# Substitutions in a nanobody modeled against a Shewanella DUF1801 protein

Target, a DUF1801 domain-containing protein from Shewanella: MKAELSPEIAERIKEYPPAARDRLKFLLVRITATALALGKESVTQALKWGEPSFVVSGGTPVRFGWNPSFPDSVFLYVHCSSRIIDTLREVTPGLTTLHGNRAIELPINLPWPESDIDTFLTLALDYHQRKHLPLLGL

Starting binder, a 118-residue nanobody (VHH): QVQLQESGGGLVQAGGSLRLSCAASGTISSVGFTGWYRQAPGKEREFVATIFHNGLTRYADSVKGRFTISRDNAKNTVYLQMNSLKPEDTAVYYCAVVRLTDTYILYWGQGTQVTVSS

The predicted pose of the binder on its target:
């Protein structure tokens, strides 16, 4: 399993600044590693509403967003009904900027809290086995 | 750059228990997760269990409730406690470690045989 952007996504993100493209590549490495750790065979890559989207069998999609209105941030999105963001509020102190029930905001040019990112990815990629558990099984 | 040594395999009666160990050495900073995989004769290697750096665990459905993965950070060793063993658990068990850098690097152990007789 390669941590390599699909041609469709690679073309789309040419409009992103280089720093945002680097953050997407960093995220894809961790998505791919998490998928392997969960025994998944592949990561499905697509554009959803013009944004890179990543999903594995038994998971819920993770979308990546960059917006010129917030040039110093990237956003990671999940389905609003997933309870992932509310769970992260309880268990991941390093994720300090969480929006509503669907988004994580991360700085484009500062270190990310890697362990908390991996916790988020575990919840998203293993979602359907966790969705009925308190705190999604944490 | 990471070296893995499995131990603890062997022959055991159905219903019995074994504990596998995976000792890691070398460049072990930036390890993202450690896992156990198995390969039965004529089958593809399949996922068994993982422990992430942050302590989260994940199990294949076929082993849930019977197997427990754990970690001793002082010894750089990950364990797989296998209880209520079945003949279907017979396989070579491999430890795997992933280091996370600007890519991921997967390291495999040499494997340890587990044979469960009926």
């Amino acid at each position: 399993m390669k941590a390599e952007l699909s041609p469709e996504i690679a073309e789309r993100i040419k409009e992103y600044p280089p720093a945002a493209r680097d953050r997407l590549k960093f995220l894809l490495v961790r998505i791919t590693a998490t998928a392997l750790a969960l025994g998944k065979e592949s990561v499905t890559q697509a554009l959803k509403w013009g944004e890179p989207s990543f999903v594995v069998s038994g998971g819920t999609p993770v979308r990546f967003g960059w917006n010129p209105s917030f040039p110093d941030s990237v956003f990671l999105y999940v389905h609003c009904s997933s309870r992932i963001i509310d769970t992260l509020r309880e268990v991941t102190p390093g994720l300090t900027t969480l929006h509503g029930n669907r988004a994580i905001e991360l700085p484009i040019n500062l270190p990310w809290p890697e362990s908390d990112i991996d916790t988020f990815l575990t919840l998203a990629l293993d979602y359907h086995q966790r969705k009925h558990l308190p705190l999604l099984g944490l | 750059q990471v070296q893995l040594q499995e131990s603890g395999g062997g022959l055991v009666q159905a219903g019995g228990s074994l504990r596998l160990s995976c000792a890691a050495s070398g460049t072990i900073s930036s390890v993202g997760f450690t896992g156990w995989y198995r390969q039965a004769p004529g089958k593809e290697r399949e996922f068994v269990a993982t422990i992430f750096h942050n302590g989260l665990t994940r199990y294949a459905d076929s082993v849930k409730g019977r197997f427990t993965i754990s970690r001793d950070n002082a010894k750089n060793t990950v364990y797989l406690q296998m209880n209520s063993l079945k003949p279907e658990d017979t396989a070579v068990y491999y430890c795997a470690v992933v280091r996370l850098t600007d890519t991921y690097i997967l390291y495999w152990g040499q494997g340890t045989q587990v044979t469960v007789s009926s």

Residues are numbered sequentially along each chain, not by an antibody numbering scheme. All structures here were computed rather than measured, so every effect on binding is a prediction.

The site centered on a helical stretch of the target, from Val29 to Leu38, where small alanine and threonine side chains lay among larger ones. Against it the binder set Phe33 from CDR1, Thr50 and Phe52 from CDR2, and Leu100, Tyr104 and Leu106 from CDR3, helped by framework residues Tyr37 and Phe47. CDR2 also reached a more polar helical region that included the target's Thr119, Thr122 and Asp126.

Each mutant was made from the best design up to that point, called the parent, and compared with it. All substitutions were in the binder.

## 1. Mutant p.Asp102Thr

Relative to the parent, p.Asp102Thr made the nanobody an equivalent predicted binder of the target. Asp102, in CDR3, only grazed the target's Val29, and threonine did the same. Removing the negative charge probably mattered little because it had no partner on the target. The parent was kept.

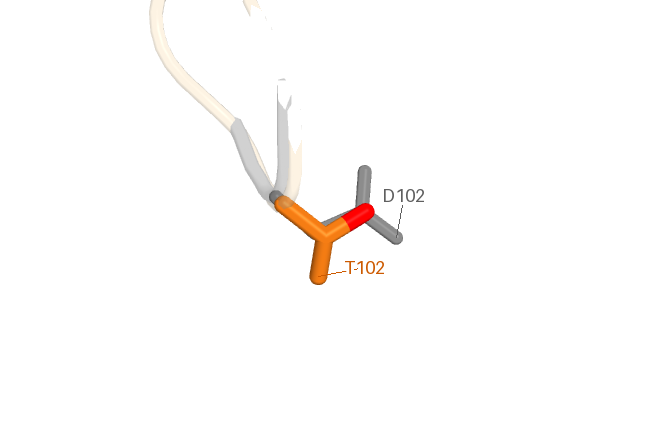
Close-up of p.Asp102Thr, with the old side chain in gray and the new one in orange; target residues, blue in the close-ups, are too distant to be drawn here. Here and below, any dashes link polar atoms that lie close in one sampled model; the description keeps to bonds found in a majority of the models.

## 2. Mutant p.Thr103Lys

With p.Thr103Lys, the complex was expected to be about as stable as before. This neighboring CDR3 residue brushed the target's Val29 whether it was threonine or lysine. The longer, positively charged side chain found nothing new to hold, suggesting that this part of the loop lay at the margin of the interface. The substitution was not retained.

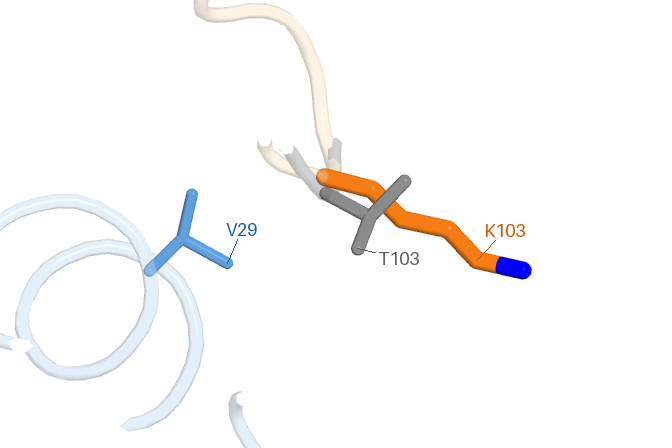
Close-up of p.Thr103Lys with the target's Val29.

## 3. Mutant p.Arg58Lys

According to the prediction, the p.Arg58Lys mutant bound the target better than the parent. Arg58, in CDR2, had rested on the target's Leu38 and formed a salt bridge with Asp126, but it also lay near the positive charge of Lys40.

Lysine kept the Leu38 contact and the salt bridge, packed against Asp126 and added a hydrogen bond to Gln129. In this model it also stood clear of the target's Lys40. Its compact amino group may have fitted between Asp126 and Gln129 more easily than arginine's broad guanidinium group. This mutant became the parent.

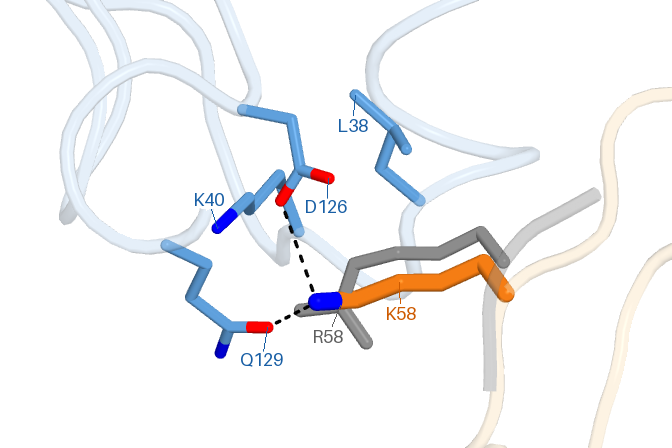
Close-up of p.Arg58Lys with the target's Leu38, Lys40, Asp126 and Gln129.

## 4. Mutant p.Leu56Trp with p.Tyr104Val

Per the model, binding after p.Leu56Trp and p.Tyr104Val moved sharply downward from the parent's level. In CDR2, tryptophan lay against the target's Thr122 and Leu138, as leucine had. In CDR3, Tyr104 had covered the target's Ala3, Thr32 and Ala33 while hydrogen-bonding to the backbone of Met1.

Valine kept Thr32 and Ala33 and picked up Val29, but lost Met1 and Ala3. The binder's Val98 also came against the target's Ala33. Losing tyrosine's reach was a plausible cause of the drop, although the bulky tryptophan could have contributed. Both substitutions were discarded.

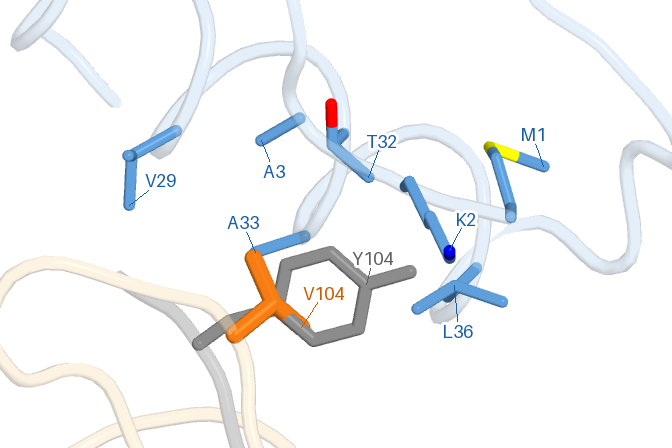
Close-up of p.Tyr104Val with the target's Met1, Lys2, Ala3, Val29, Thr32, Ala33 and Leu36.

## 5. Mutant p.Phe33Trp

The substitution p.Phe33Trp gave a predicted binder on a par with the parent. The binder's Phe33, in CDR1, had lain across the target's Ala33, Leu36 and Ala37. Tryptophan still covered Leu36 and Ala37, but traded packing on Ala33 for a hydrogen bond to its backbone. The binder's Phe52 also gained contact with the target's Thr34. Either aromatic ring apparently suited this surface, and phenylalanine stayed.

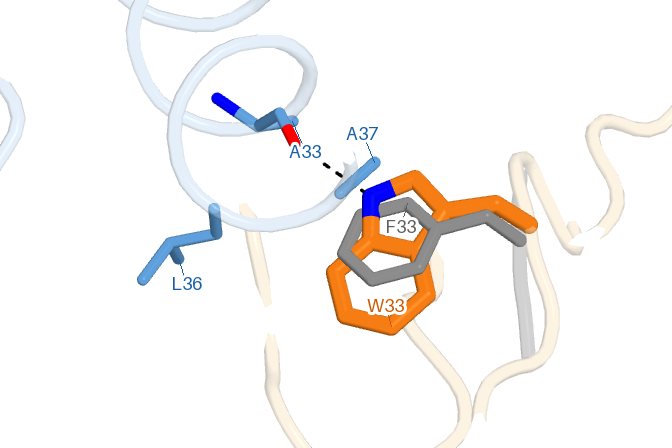
Close-up of p.Phe33Trp with the target's Ala33, Leu36 and Ala37.

## 6. Mutant p.Tyr104Ile

Once the binder acquired p.Tyr104Ile, the modeled complex was less stable. Isoleucine preserved the packing on the target's Thr32 and Ala33. Like valine, however, it fell short of Ala3 and had no hydroxyl to offer the Met1 backbone. Contact between the binder's Phe52 and the target's Thr34 did not make up the difference.

Because this substitution came alone, it supported the inference that hydrophobic character was not enough at position 104. Tyrosine was retained.

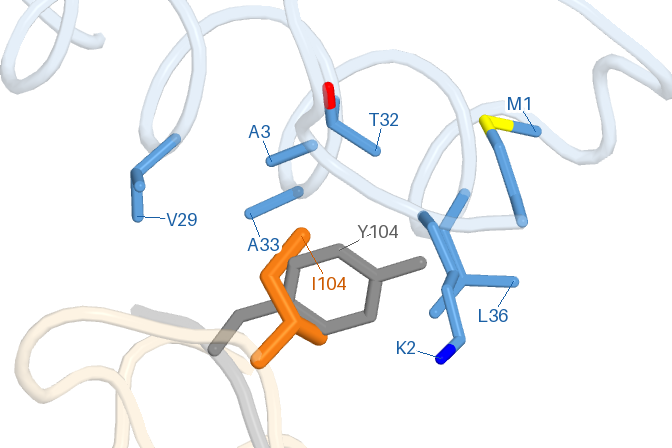
Close-up of p.Tyr104Ile with the target's Met1, Lys2, Ala3, Val29, Thr32, Ala33 and Leu36.

## 7. Mutant p.Tyr104Gln

The p.Tyr104Gln mutant was predicted to bind far worse than the parent. It could not be placed reliably on the target, so there were no new contacts to interpret. Glutamine can form hydrogen bonds, but it is flexible and lacks a broad nonpolar face. Taken with valine and isoleucine, it suggested that the position needed tyrosine's combination of a ring for packing and a polar tip reaching the target's Met1. The parent was unchanged.

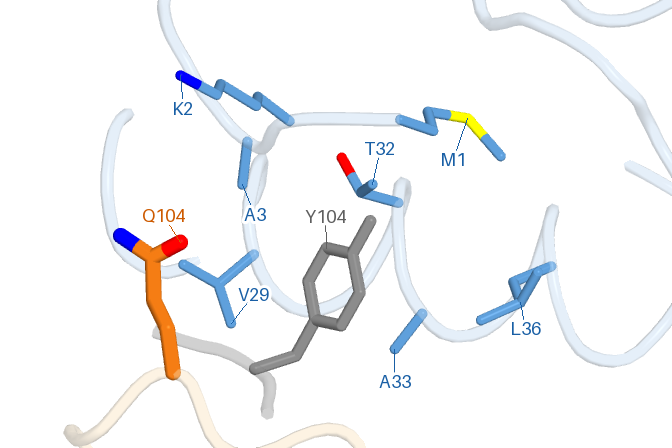
Close-up of p.Tyr104Gln, laid onto the parent's pose, with the target's Met1, Lys2, Ala3, Val29, Thr32, Ala33 and Leu36.

## 8. Mutant p.Phe33Ile with p.Asp102Lys

After p.Phe33Ile and p.Asp102Lys, computed binding fell below the parent's. Isoleucine in CDR1 held only the target's Ala37, giving up Ala33 and Leu36. Lysine in CDR3 remained at the fringe of Val29, like the aspartate it replaced. Elsewhere, the binder's His53 gained packing on the target's Ser115.

Reduced coverage of the helix was the likelier explanation, but an effect of the charge reversal could not be excluded. Neither substitution was carried forward.

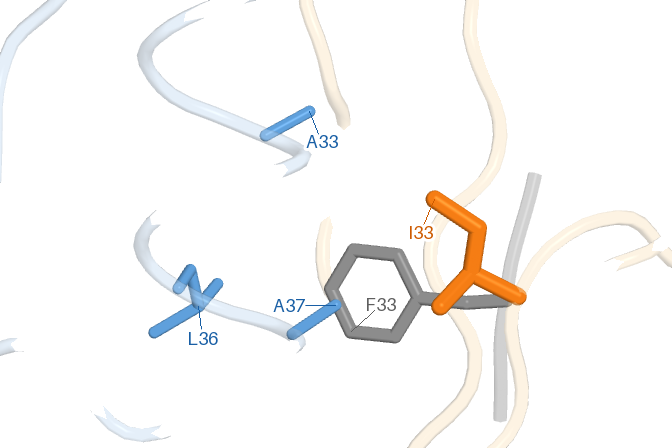
Close-up of p.Phe33Ile with the target's Ala33, Leu36 and Ala37.

## 9. Mutant p.Leu100Phe

Relative to the parent, p.Leu100Phe made the nanobody a better predicted binder. Leu100, in CDR3, had rested on the target's Arg30. Phenylalanine kept that contact and extended to Ala33. A flat ring can lie along an arginine side chain and cover the small alanine one helical turn away, which may explain the gain.

The rest of the interface adjusted too. The binder's Thr57 backbone hydrogen-bonded to the target's Arg130, and Tyr104 reached the target's Val29, while Phe33 lost contact with the target's Leu36. The binder's Lys58 now lay near the target's Lys40, so that pairing of like charges was evidently tolerable. This mutant became the parent.

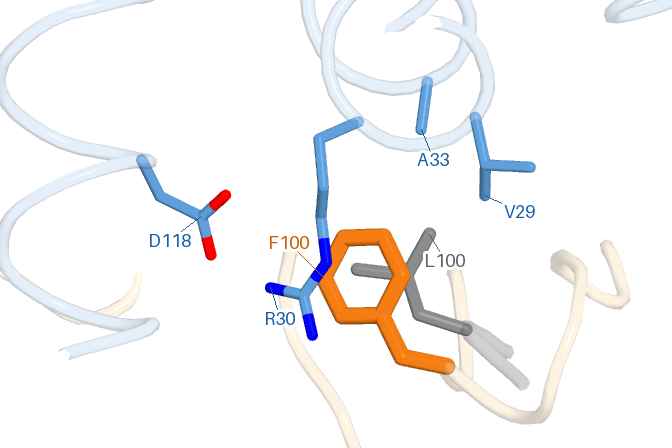
Close-up of p.Leu100Phe with the target's Val29, Arg30, Ala33 and Asp118.

## 10. Mutant p.Phe52Tyr with p.Phe100Gly

With p.Phe52Tyr and p.Phe100Gly, the complex was expected to be much less stable, and no trustworthy binding arrangement emerged. In the parent, Phe52 of CDR2 lay against the target's Ala37, Leu38 and Thr122, and Phe100 of CDR3 covered Arg30 and Ala33.

Tyrosine would bring a hydroxyl into a largely nonpolar contact, while glycine would remove a whole ring and loosen CDR3. Either could have been costly, and their effects could not be separated. Both phenylalanines were kept.

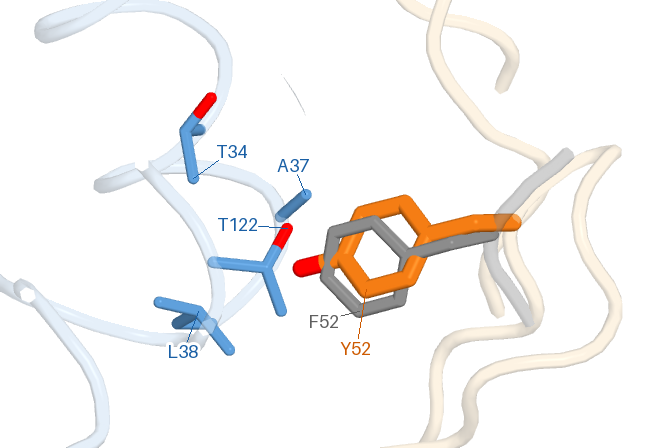
Close-up of p.Phe52Tyr, laid onto the parent's pose, with the target's Thr34, Ala37, Leu38 and Thr122.

## 11. Mutant p.Val31Ser with p.Val98Ile

According to the prediction, the mutant carrying p.Val31Ser and p.Val98Ile bound better than the parent. Val31, in CDR1, had made no consistent contact with the target, and serine only skimmed Asp118. Val98, in CDR3, had just reached the target's Ala33, whereas isoleucine packed against both Ala33 and Leu36.

Isoleucine's extra carbon plausibly filled a gap over the nonpolar helix face, and serine may have suited the polar edge. Neither was tried alone, so the gain belonged to the pair. Both passed into the new parent.

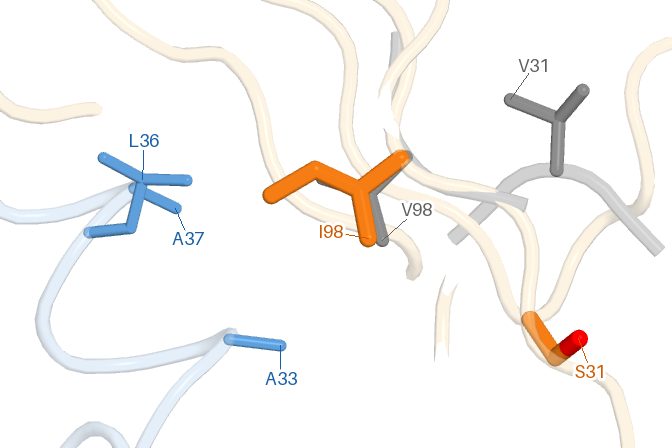
Close-up of p.Val98Ile and p.Val31Ser with the target's Ala33, Leu36 and Ala37.

## 12. Mutant p.Leu56Ile

Per the model, p.Leu56Ile moved binding downward relative to the parent. Leu56, in CDR2, by now packed against the target's Thr122, Arg130 and Leu138. Isoleucine kept Thr122 and Leu138 but lost Arg130.

The two residues are isomers, but isoleucine branches closer to the backbone. Shape therefore seemed to matter more than size here, consistent with the larger tryptophan having found no extra partners earlier. Leucine stayed.

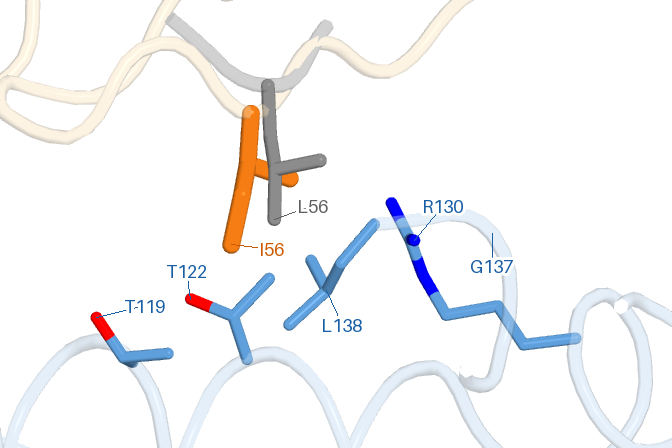
Close-up of p.Leu56Ile with the target's Thr119, Thr122, Arg130, Gly137 and Leu138.

## 13. Mutant p.Phe52Leu

The substitution p.Phe52Leu made the nanobody a far poorer predicted binder than the parent. The ring of Phe52, in CDR2, had covered the target's Ala37 and Leu38. Leucine lost both and settled against Thr122, although the binder's Ile98 gained contact with the target's Ala37.

The size of the drop from one conservative substitution suggested that the ring anchored CDR2 at the end of this helix. The mutant was set aside.

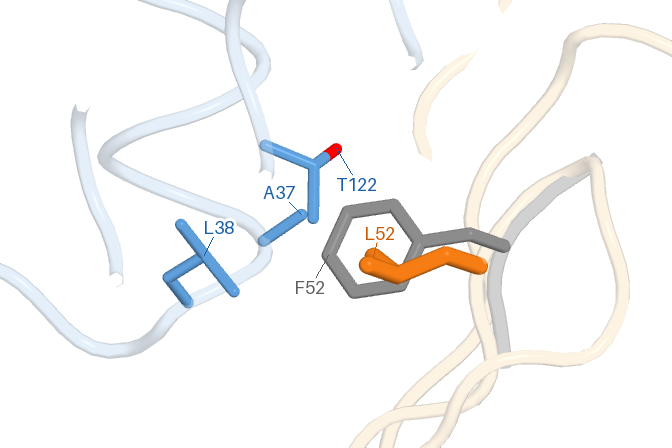
Close-up of p.Phe52Leu with the target's Ala37, Leu38 and Thr122.

## 14. Mutant p.Leu56Ile with p.Phe100Ile

Once the binder acquired p.Leu56Ile and p.Phe100Ile, the modeled complex was less stable. Ile56, in CDR2, again kept the target's Thr122 and Leu138 and missed Arg130. Ile100, in CDR3, met the target's Arg30 and Ala33 just as phenylalanine had, though the binder's Tyr104 lost contact with the target's Val29.

Since p.Leu56Ile alone had already lowered predicted binding, this mutant revealed little about isoleucine at position 100. Neither substitution was kept.

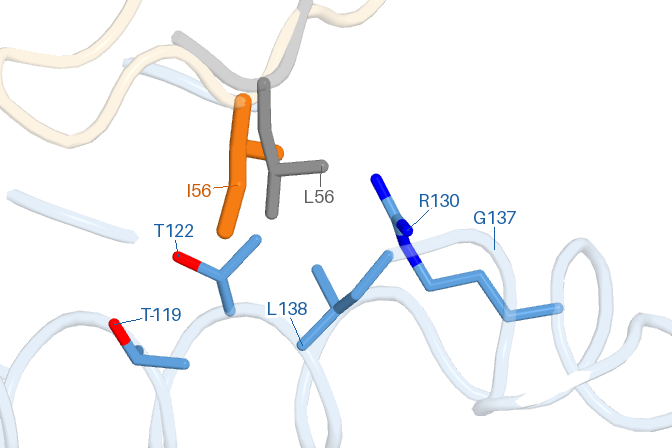
Close-up of p.Leu56Ile with the target's Thr119, Thr122, Arg130, Gly137 and Leu138.

## 15. Mutant p.Phe33Leu

The p.Phe33Leu mutant was predicted to bind worse than the parent. In this parent, Phe33 of CDR1 spanned the target's Ala33, Thr34, Ala37 and Asp118. Leucine retained only Ala37, just as isoleucine had. With tryptophan tolerated, the pattern suggested that a broad aromatic face was needed to cover this shallow surface. The parent was retained.

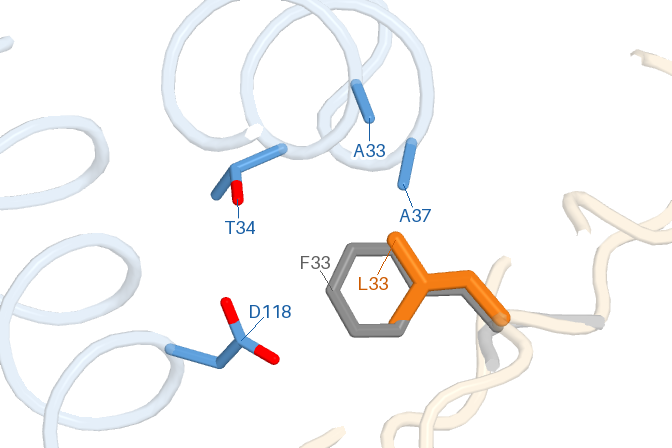
Close-up of p.Phe33Leu with the target's Ala33, Thr34, Ala37 and Asp118.

## The final design

The best design overall was mutant 11, which carried p.Val31Ser, p.Arg58Lys, p.Val98Ile and p.Leu100Phe. It was predicted to bind far better than the starting nanobody, and its interface was modeled with confidence.

Final binder: QVQLQESGGGLVQAGGSLRLSCAASGTISSSGFTGWYRQAPGKEREFVATIFHNGLTKYADSVKGRFTISRDNAKNTVYLQMNSLKPEDTAVYYCAVIRFTDTYILYWGQGTQVTVSS

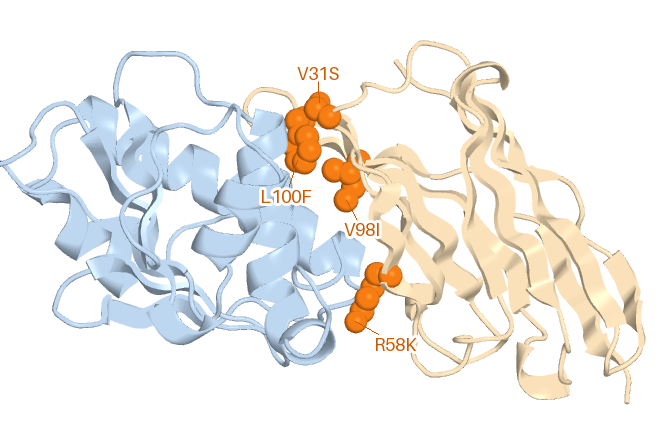
The whole final complex, with the target in pale blue, the binder in pale orange and the side chains that differ from the start as orange spheres.

## What this target wants from a binder

The predictions favored broad nonpolar coverage of the target helix from Val29 to Leu38. On the binder, that meant an aromatic ring at position 33, phenylalanine at 52, and phenylalanine rather than leucine at 100. Tyrosine was preferred at 104, where it both packed on the helix and hydrogen-bonded to the target's Met1 backbone. Ile98 added coverage and was favored together with Ser31.

On the more polar side, the models preferred Leu56 against the target's Thr122, Arg130 and Leu138, and Lys58 pairing with the target's Asp126 and Gln129. The binder's Tyr37, Thr50, His53 and Asn54 supplied further hydrogen bonds, and Phe47 and Leu106 added packing, but none of these was varied.

The predictions argued against trading the rings at 33, 52 or 104 for smaller aliphatic side chains, and against glutamine at 104 or isoleucine at 56. The single substitutions at 102 and 103 made little difference. Overall, the models favored keeping the aromatic core and refining the fit of the side chains around it.